Mutating a minibinder against an Arabidopsis oxidase domain

The target was the FAD-binding FR-type domain of probable respiratory burst oxidase homolog protein I from Arabidopsis thaliana: SRLYTVEICKVVIYPGNVVVLRMSKPTSFDYKSGQYVFVQCPSVSKFEWHPFSITSSPGDDYLSIHIRQRGDWTEGIKKAFSVVCHAPEAGKSGLLRADVPNQRSFPELLIDGPYGAPAQD

The starting design was a 73-residue minibinder: MKKAEPMSKEEALKILENHEENGEEISDEEFAKIAAIYQQLGDEGLGFRFLDLMEEFFEDGDEDAYKELKKLL

A model of the two together, with the target as the first chain:
Amino acid sequence: SRLYTVEICKVVIYPGNVVVLRMSKPTSFDYKSGQYVFVQCPSVSKFEWHPFSITSSPGDDYLSIHIRQRGDWTEGIKKAFSVVCHAPEAGKSGLLRADVPNQRSFPELLIDGPYGAPAQD
Amino acid sequence: MKKAEPMSKEEALKILENHEENGEEISDEEFAKIAAIYQQLGDEGLGFRFLDLMEEFFEDGDEDAYKELKKLL
């Protein structure tokens, strides 16, 4: 009942091996600063869920998460999203971006949450 | 003599100010160099917040992000 299939709006892959995924916020999804979600990407693994803090503000009309490459799953994430990205200005910056998708759709993403206590008591 | 990395925090602040005041576009290379500052902020959460604010400010046109970006630099 807390499982959402989300629509990816934007992907940025930054130098330093961080993948930022911006997704549309589901209508019923309500969270507070400091909370996190579990994420599954079926094209990378049909079974694994990994937790990531929500980095967008609760008032934003989107959700964002940041995925630092640390192991096989996060490397799979980076590879899956890199395929749909283009390097702006001929790729000299090391930045990859997709907010005007090329000829392929974004990999599907599922989120489960929110979880965690708000940051303040 | 040492040439500074092209995007010092001081240079980044000037570029932010130009965008805020004049609407000047930045190149993707300039954006990436400013964004890379996230690695220096000492706290992963602050770094990730910085990246979100960069996108909000330069790409989404959200001028409220400017004040938050300045606080992190």

The site lay across target strands and neighboring loops. Target Y14, P15, V18 and L95 offered nonpolar surface, T55 and H66 offered hydrogen bonds, and K10, R22, R68 and R97 supplied positive charge. The binder faced them with its second and third helices.

All structures and outcomes here were computed, and none was tested at the bench. Each variant was made from the baseline, the best design so far, and compared with it.

The first variant, A35Y/Q39S, changed helix 2, where A35 rested against target Y14 and Q39 grazed target P15 and G16. Set against the baseline, its predicted binding was far inferior. No reliable pose emerged. A tyrosine may have been too bulky for the alanine's place, but neither mutation was tested alone.

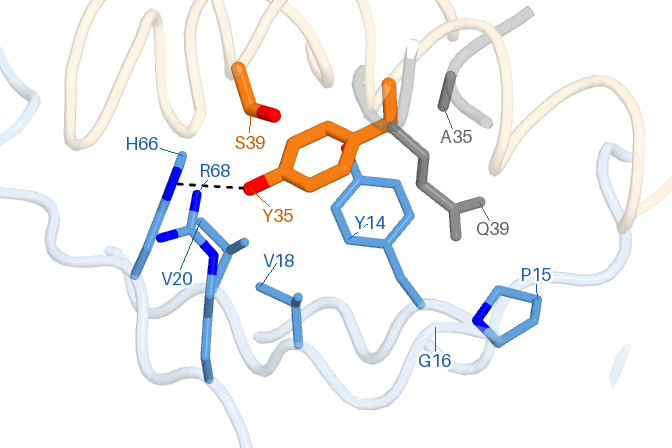
A35Y/Q39S is shown with target Y14, P15 and G16, with old side chains gray, new ones orange and target residues blue. In every panel, a dashed line is a polar contact in that particular model; the discussion ignores those that don't recur across predictions.

In E29H/D60W, binder E29 had only brushed target S93, while binder D60 had formed salt bridges with target K10 and R22. Per the model, binding moved sharply downward. The binder could not be placed with confidence. Losing the aspartate's charge pairs seemed the likelier cause, though the two mutations were not separated.

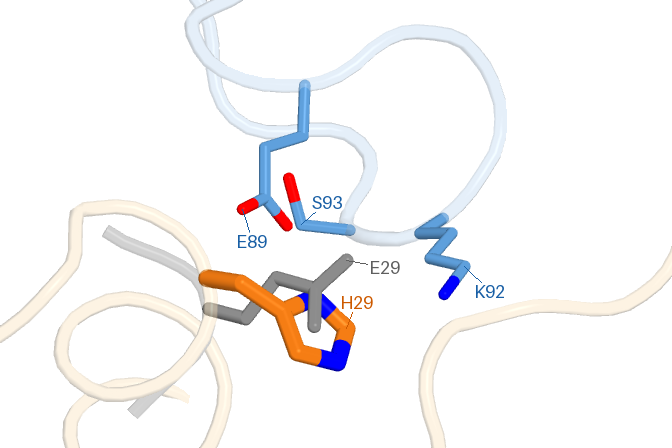
E29H is shown with target E89, K92 and S93.

A32L/D52Q replaced an alanine that skimmed target S93 and L95 and an aspartate hydrogen-bonded to target T55 and S64. Introducing the pair gave no real shift in predicted binding, and the baseline stayed. Binder L32 met target P15, and Q52 hydrogen-bonded to target Y62 and S64. Salt bridges were both made and broken elsewhere, so the changes may have offset one another.

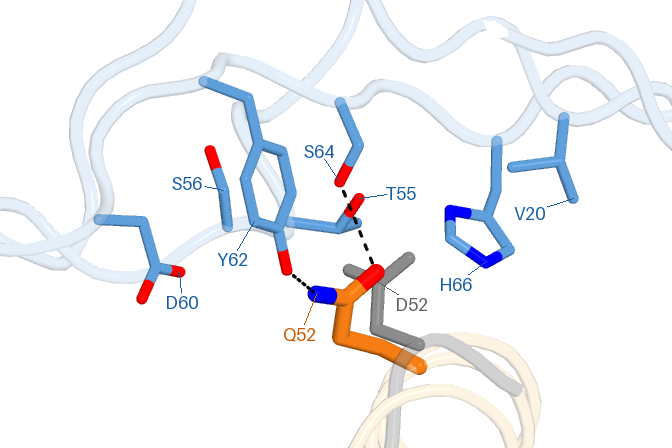
D52Q is shown with target T55, Y62 and S64.

E44K reversed the charge of a helix 3 residue paired with target R68. Following this mutation, the binder was expected to bind less tightly. Its pose was uncertain, but a lysine facing an arginine would plausibly turn attraction into repulsion.

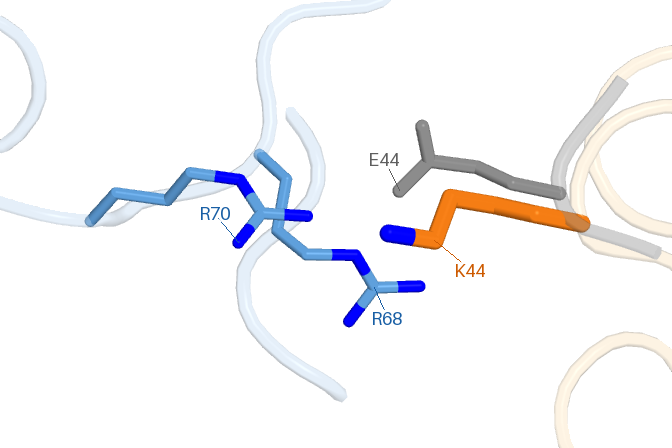
E44K is shown with target R68 and R70.

D28A/E55D altered binder D28, which lay against target P88, and E55, which bridged to target K10 and R97. The pair was a gain for predicted binding and became the baseline. The pose shifted, leaving A28 lightly touching the target loop from K92 to G94. D55 kept the salt bridges and also met target V12, Y14 and L95. Binder F31 and A32 settled against target P15, while F31 and A35 left target Y14. The small alanine may have allowed this seating, but neither mutation could be credited alone.

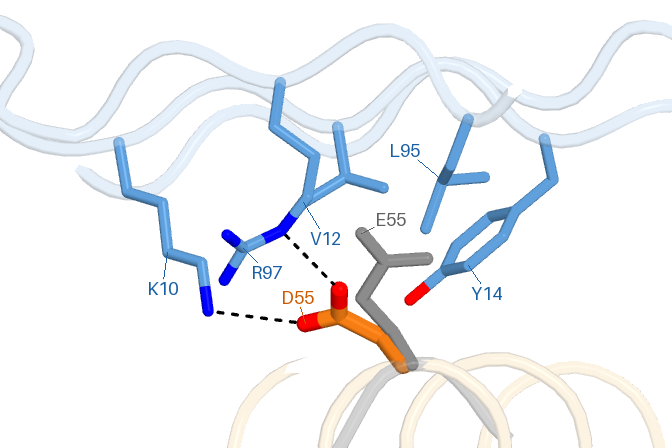
E55D is shown with target K10, Y14, L95 and R97, with the old binder laid onto the new pose.

D52E lengthened a binder aspartate that now hydrogen-bonded to target Y14 and H66. Afterward, the modelled binder held on far more loosely than the baseline did. There was no dependable pose to inspect. Since the charge was unchanged, the extra methylene probably spoiled the fit.

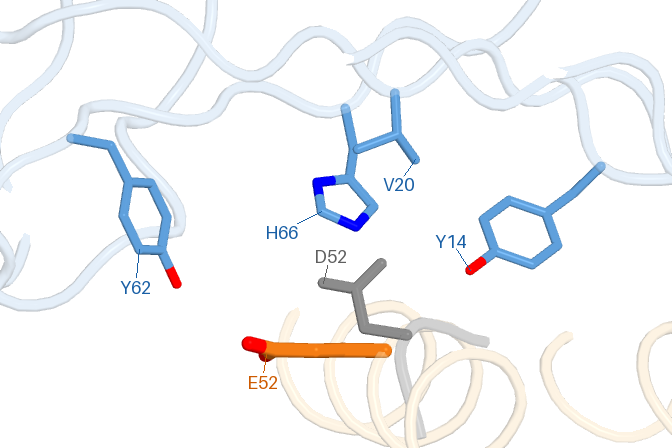
D52E is shown with target Y14 and H66.

L51Y changed a leucine whose side chain nestled against target Y14 and V18 and whose backbone hydrogen-bonded to that tyrosine. Compared with the baseline, its computed binding proved much poorer. The model found no convincing arrangement, perhaps because the larger, rigid ring did not fit.

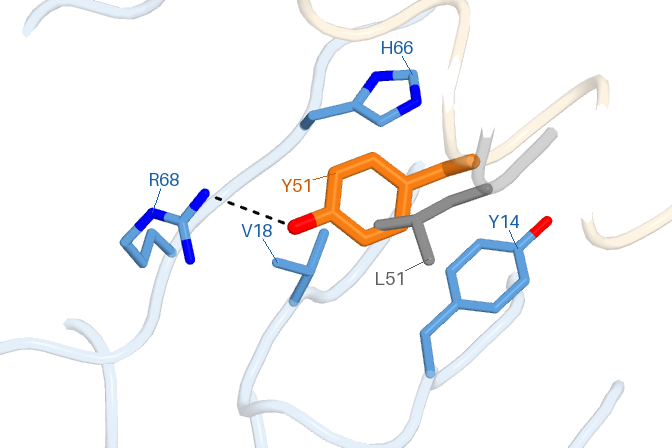
L51Y is shown with target Y14, V18 and H66.

F31Q put an amide in place of a ring that contacted target P15, S93 and L95. According to the model, binding fell steeply. No trustworthy pose remained. Glutamine would be a poor cover for proline and leucine, which suggested that the phenylalanine was a hydrophobic anchor.

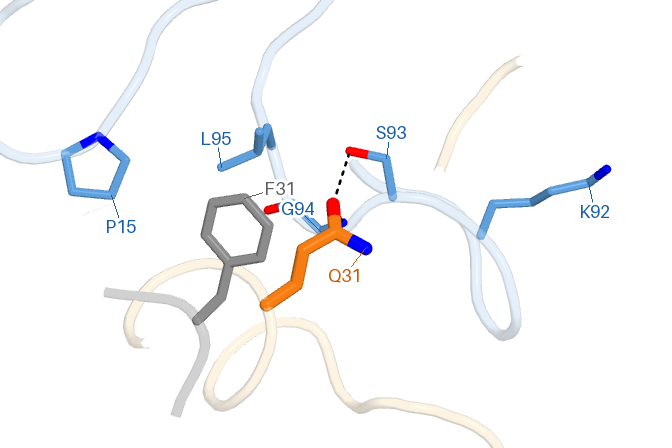
F31Q is shown with target P15, S93 and L95.

G45M/E59V changed helix 3, where G45 had no steady partner and E59 hydrogen-bonded to target S93 while leaning on target L95 and R97. Introducing both brought an improvement in predicted binding, and both were carried forward. M45 reached target T55, V59 sat against target P88, L95 and R97, and binder F31 regained target Y14. Added nonpolar contact was a reasonable explanation, though each mutation's share was unknown.

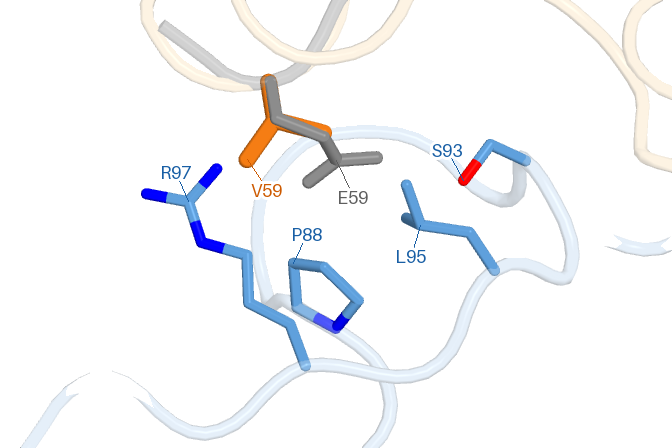
E59V is shown with target P88, L95 and R97.

A35S/Y38K replaced binder A35, by now without a stable contact, and Y38, which rested on target V18. With these mutations, the binder was predicted to bind less tightly. Neither new residue engaged the target steadily, and binder A32 lost target P15. The lysine may have been unwelcome near target R68, although the serine, a weaker helix former than alanine, could also have contributed.

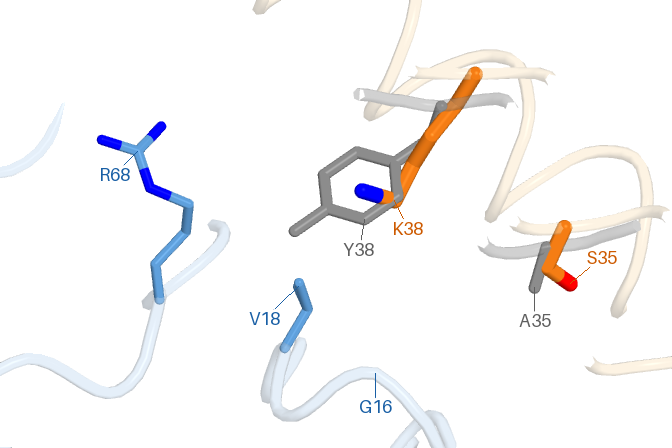
A35S/Y38K is shown with target G16, V18 and R68.

D55E restored the original glutamate where the aspartate paired with target K10 and R97 and touched target Y14 and L95. It was a gain for modelled binding and became the baseline. E55 kept the same partners, so the contacts offered no clear explanation, though its longer reach may have improved their geometry. This hinted that D28A had driven the earlier gain from D28A/E55D, although the surrounding sequence had since changed.

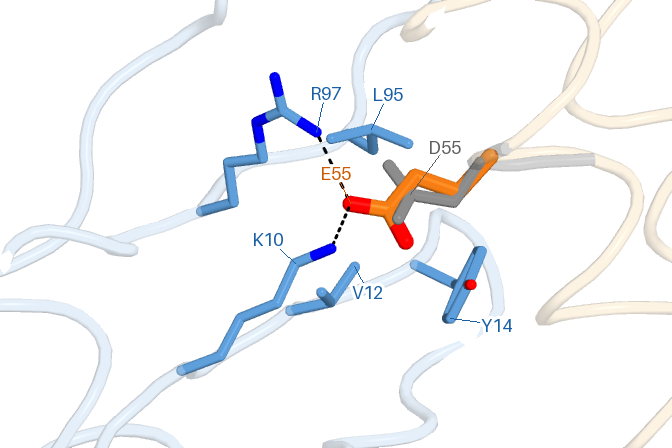
D55E is shown with target K10, Y14, L95 and R97.

L51I exchanged the leucine lying against target Y14 and V18 for its isomer. Afterward, the binder's predicted hold was far looser than the baseline's. I51 retained both partners and the backbone hydrogen bond, so the contacts did not account for the drop. Isoleucine branches closer to the backbone, which may have suited the helix or the local packing less well.

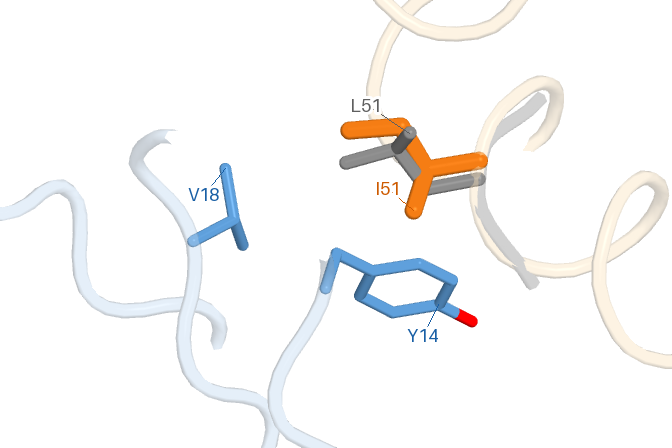
L51I is shown with target Y14 and V18.

E55W replaced the glutamate that bridged to target K10 and R97 and lay along target Y14 and L95. Set beside the baseline, this variant was far inferior in predicted binding. The tryptophan contacted target V12, Y14, L95 and R97, but the salt bridges vanished, and binder F31 lost target Y14 and S93. Extra bulk apparently could not replace charge pairing.

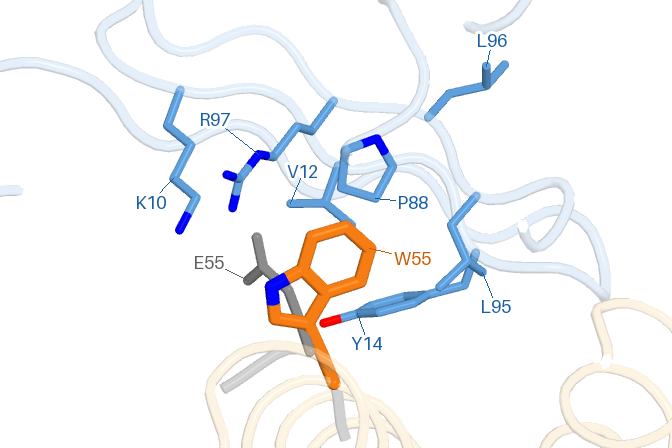
E55W is shown with target K10, V12, Y14, L95 and R97.

E25N/E55W combined that mutation with one in a binder loop, where E25 touched target G91 and K92. Per the model, binding again moved far downward. N25 kept only target K92, and W55 made the same contacts as before. Binder F31 kept its partners this time, which pointed to the missing salt bridges as the shared problem.

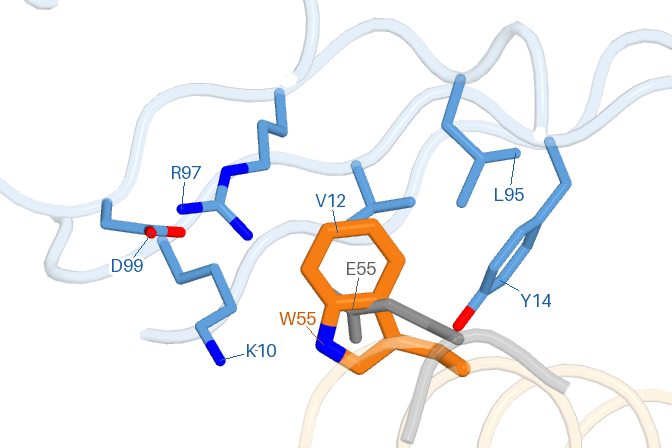
E55W is shown with target K10, Y14, R97 and D99.

Y38Q put glutamine in place of the tyrosine resting on target V18. Introducing it produced no appreciable shift in computed binding, and the baseline kept its tyrosine. Q38 hydrogen-bonded to target R68, and binder E44 gained a salt bridge to target R70. These polar contacts may have made up for the lost ring, whereas the earlier lysine had found no partner.

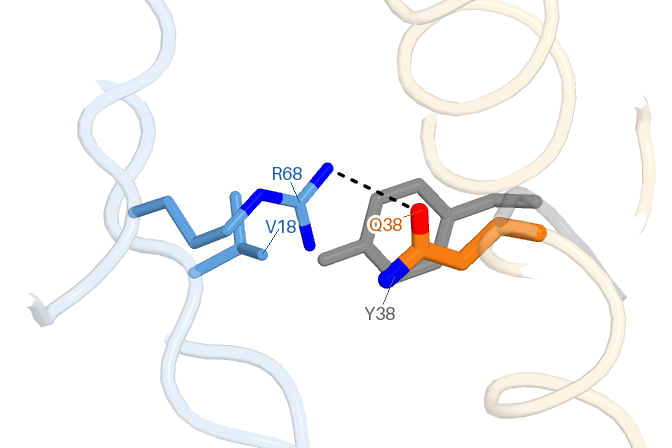
Y38Q is shown with target V18 and R68.

A28R/L51I changed binder A28, joined to target K92 by a hydrogen bond between backbones, along with the leucine on target Y14 and V18. Following these mutations, the binder was expected to bind much less tightly. R28 kept the backbone bond and touched target S93 and G94, while I51 lost target V18. Because L51I alone had been very costly, the arginine's effect could not be judged.

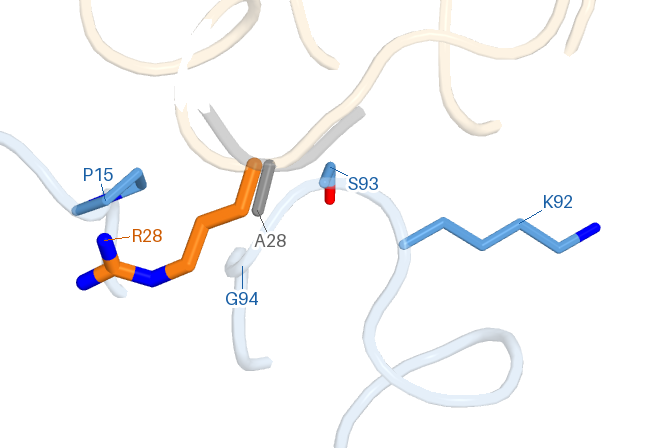
A28R is shown with target K92, S93 and G94.

Q39E/D52L altered binder Q39, in glancing contact with target R68, and D52, hydrogen-bonded to target H66. The pair was a large loss for predicted binding. E39 had no steady partner, and L52 only grazed target Y14 and R22. Losing the hydrogen bond was the likelier cause, consistent with the sensitivity seen in D52E, though Q39E could not be excluded.

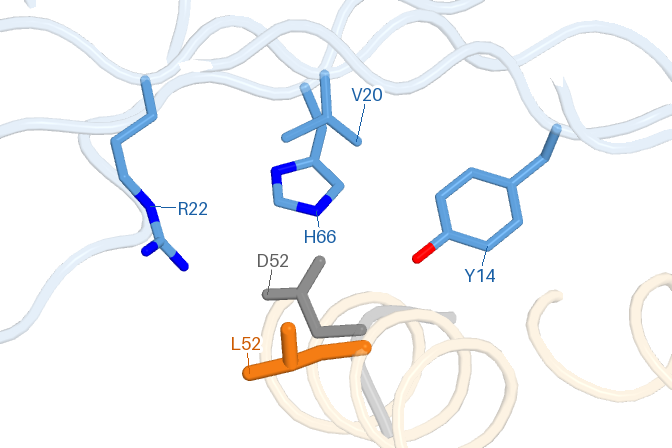
D52L is shown with target Y14, R22 and H66.

The best design carried D28A/G45M/E59V, with position 55 back at glutamate: MKKAEPMSKEEALKILENHEENGEEISAEEFAKIAAIYQQLGDEMLGFRFLDLMEEFFVDGDEDAYKELKKLL

Its predicted binding was far better than that of the starting design, and its interface was modelled with confidence.

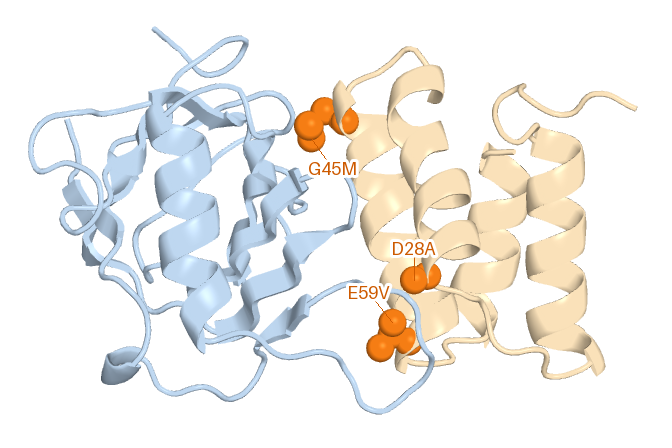
The final complex is shown with the target pale blue, the binder pale orange and the side chains that differ from the start as orange spheres.

Overall, the predictions favored a closely fitted hydrophobic center flanked by acids. Binder F31 and L51 covered the target patch of Y14, P15, V18 and L95. Glutamate served best at binder position 55, facing target K10 and R97, and E44 complemented target R68. Binder D60, finally paired with target R97, also seemed worth keeping, and the short D52 suited target H66 in the final pose. Alanine at binder position 28 and nonpolar side chains at 45 and 59 were favored, though only tested in combinations, while position 38 accepted tyrosine or glutamine.

The predictions argued against placing lysine near target R68, trading the binder's paired acids for hydrophobic bulk, or making position 31 polar. They also disfavored reshaping positions 51 and 52 in the final pose, where even L51I and D52E, conservative as they looked, carried large predicted costs.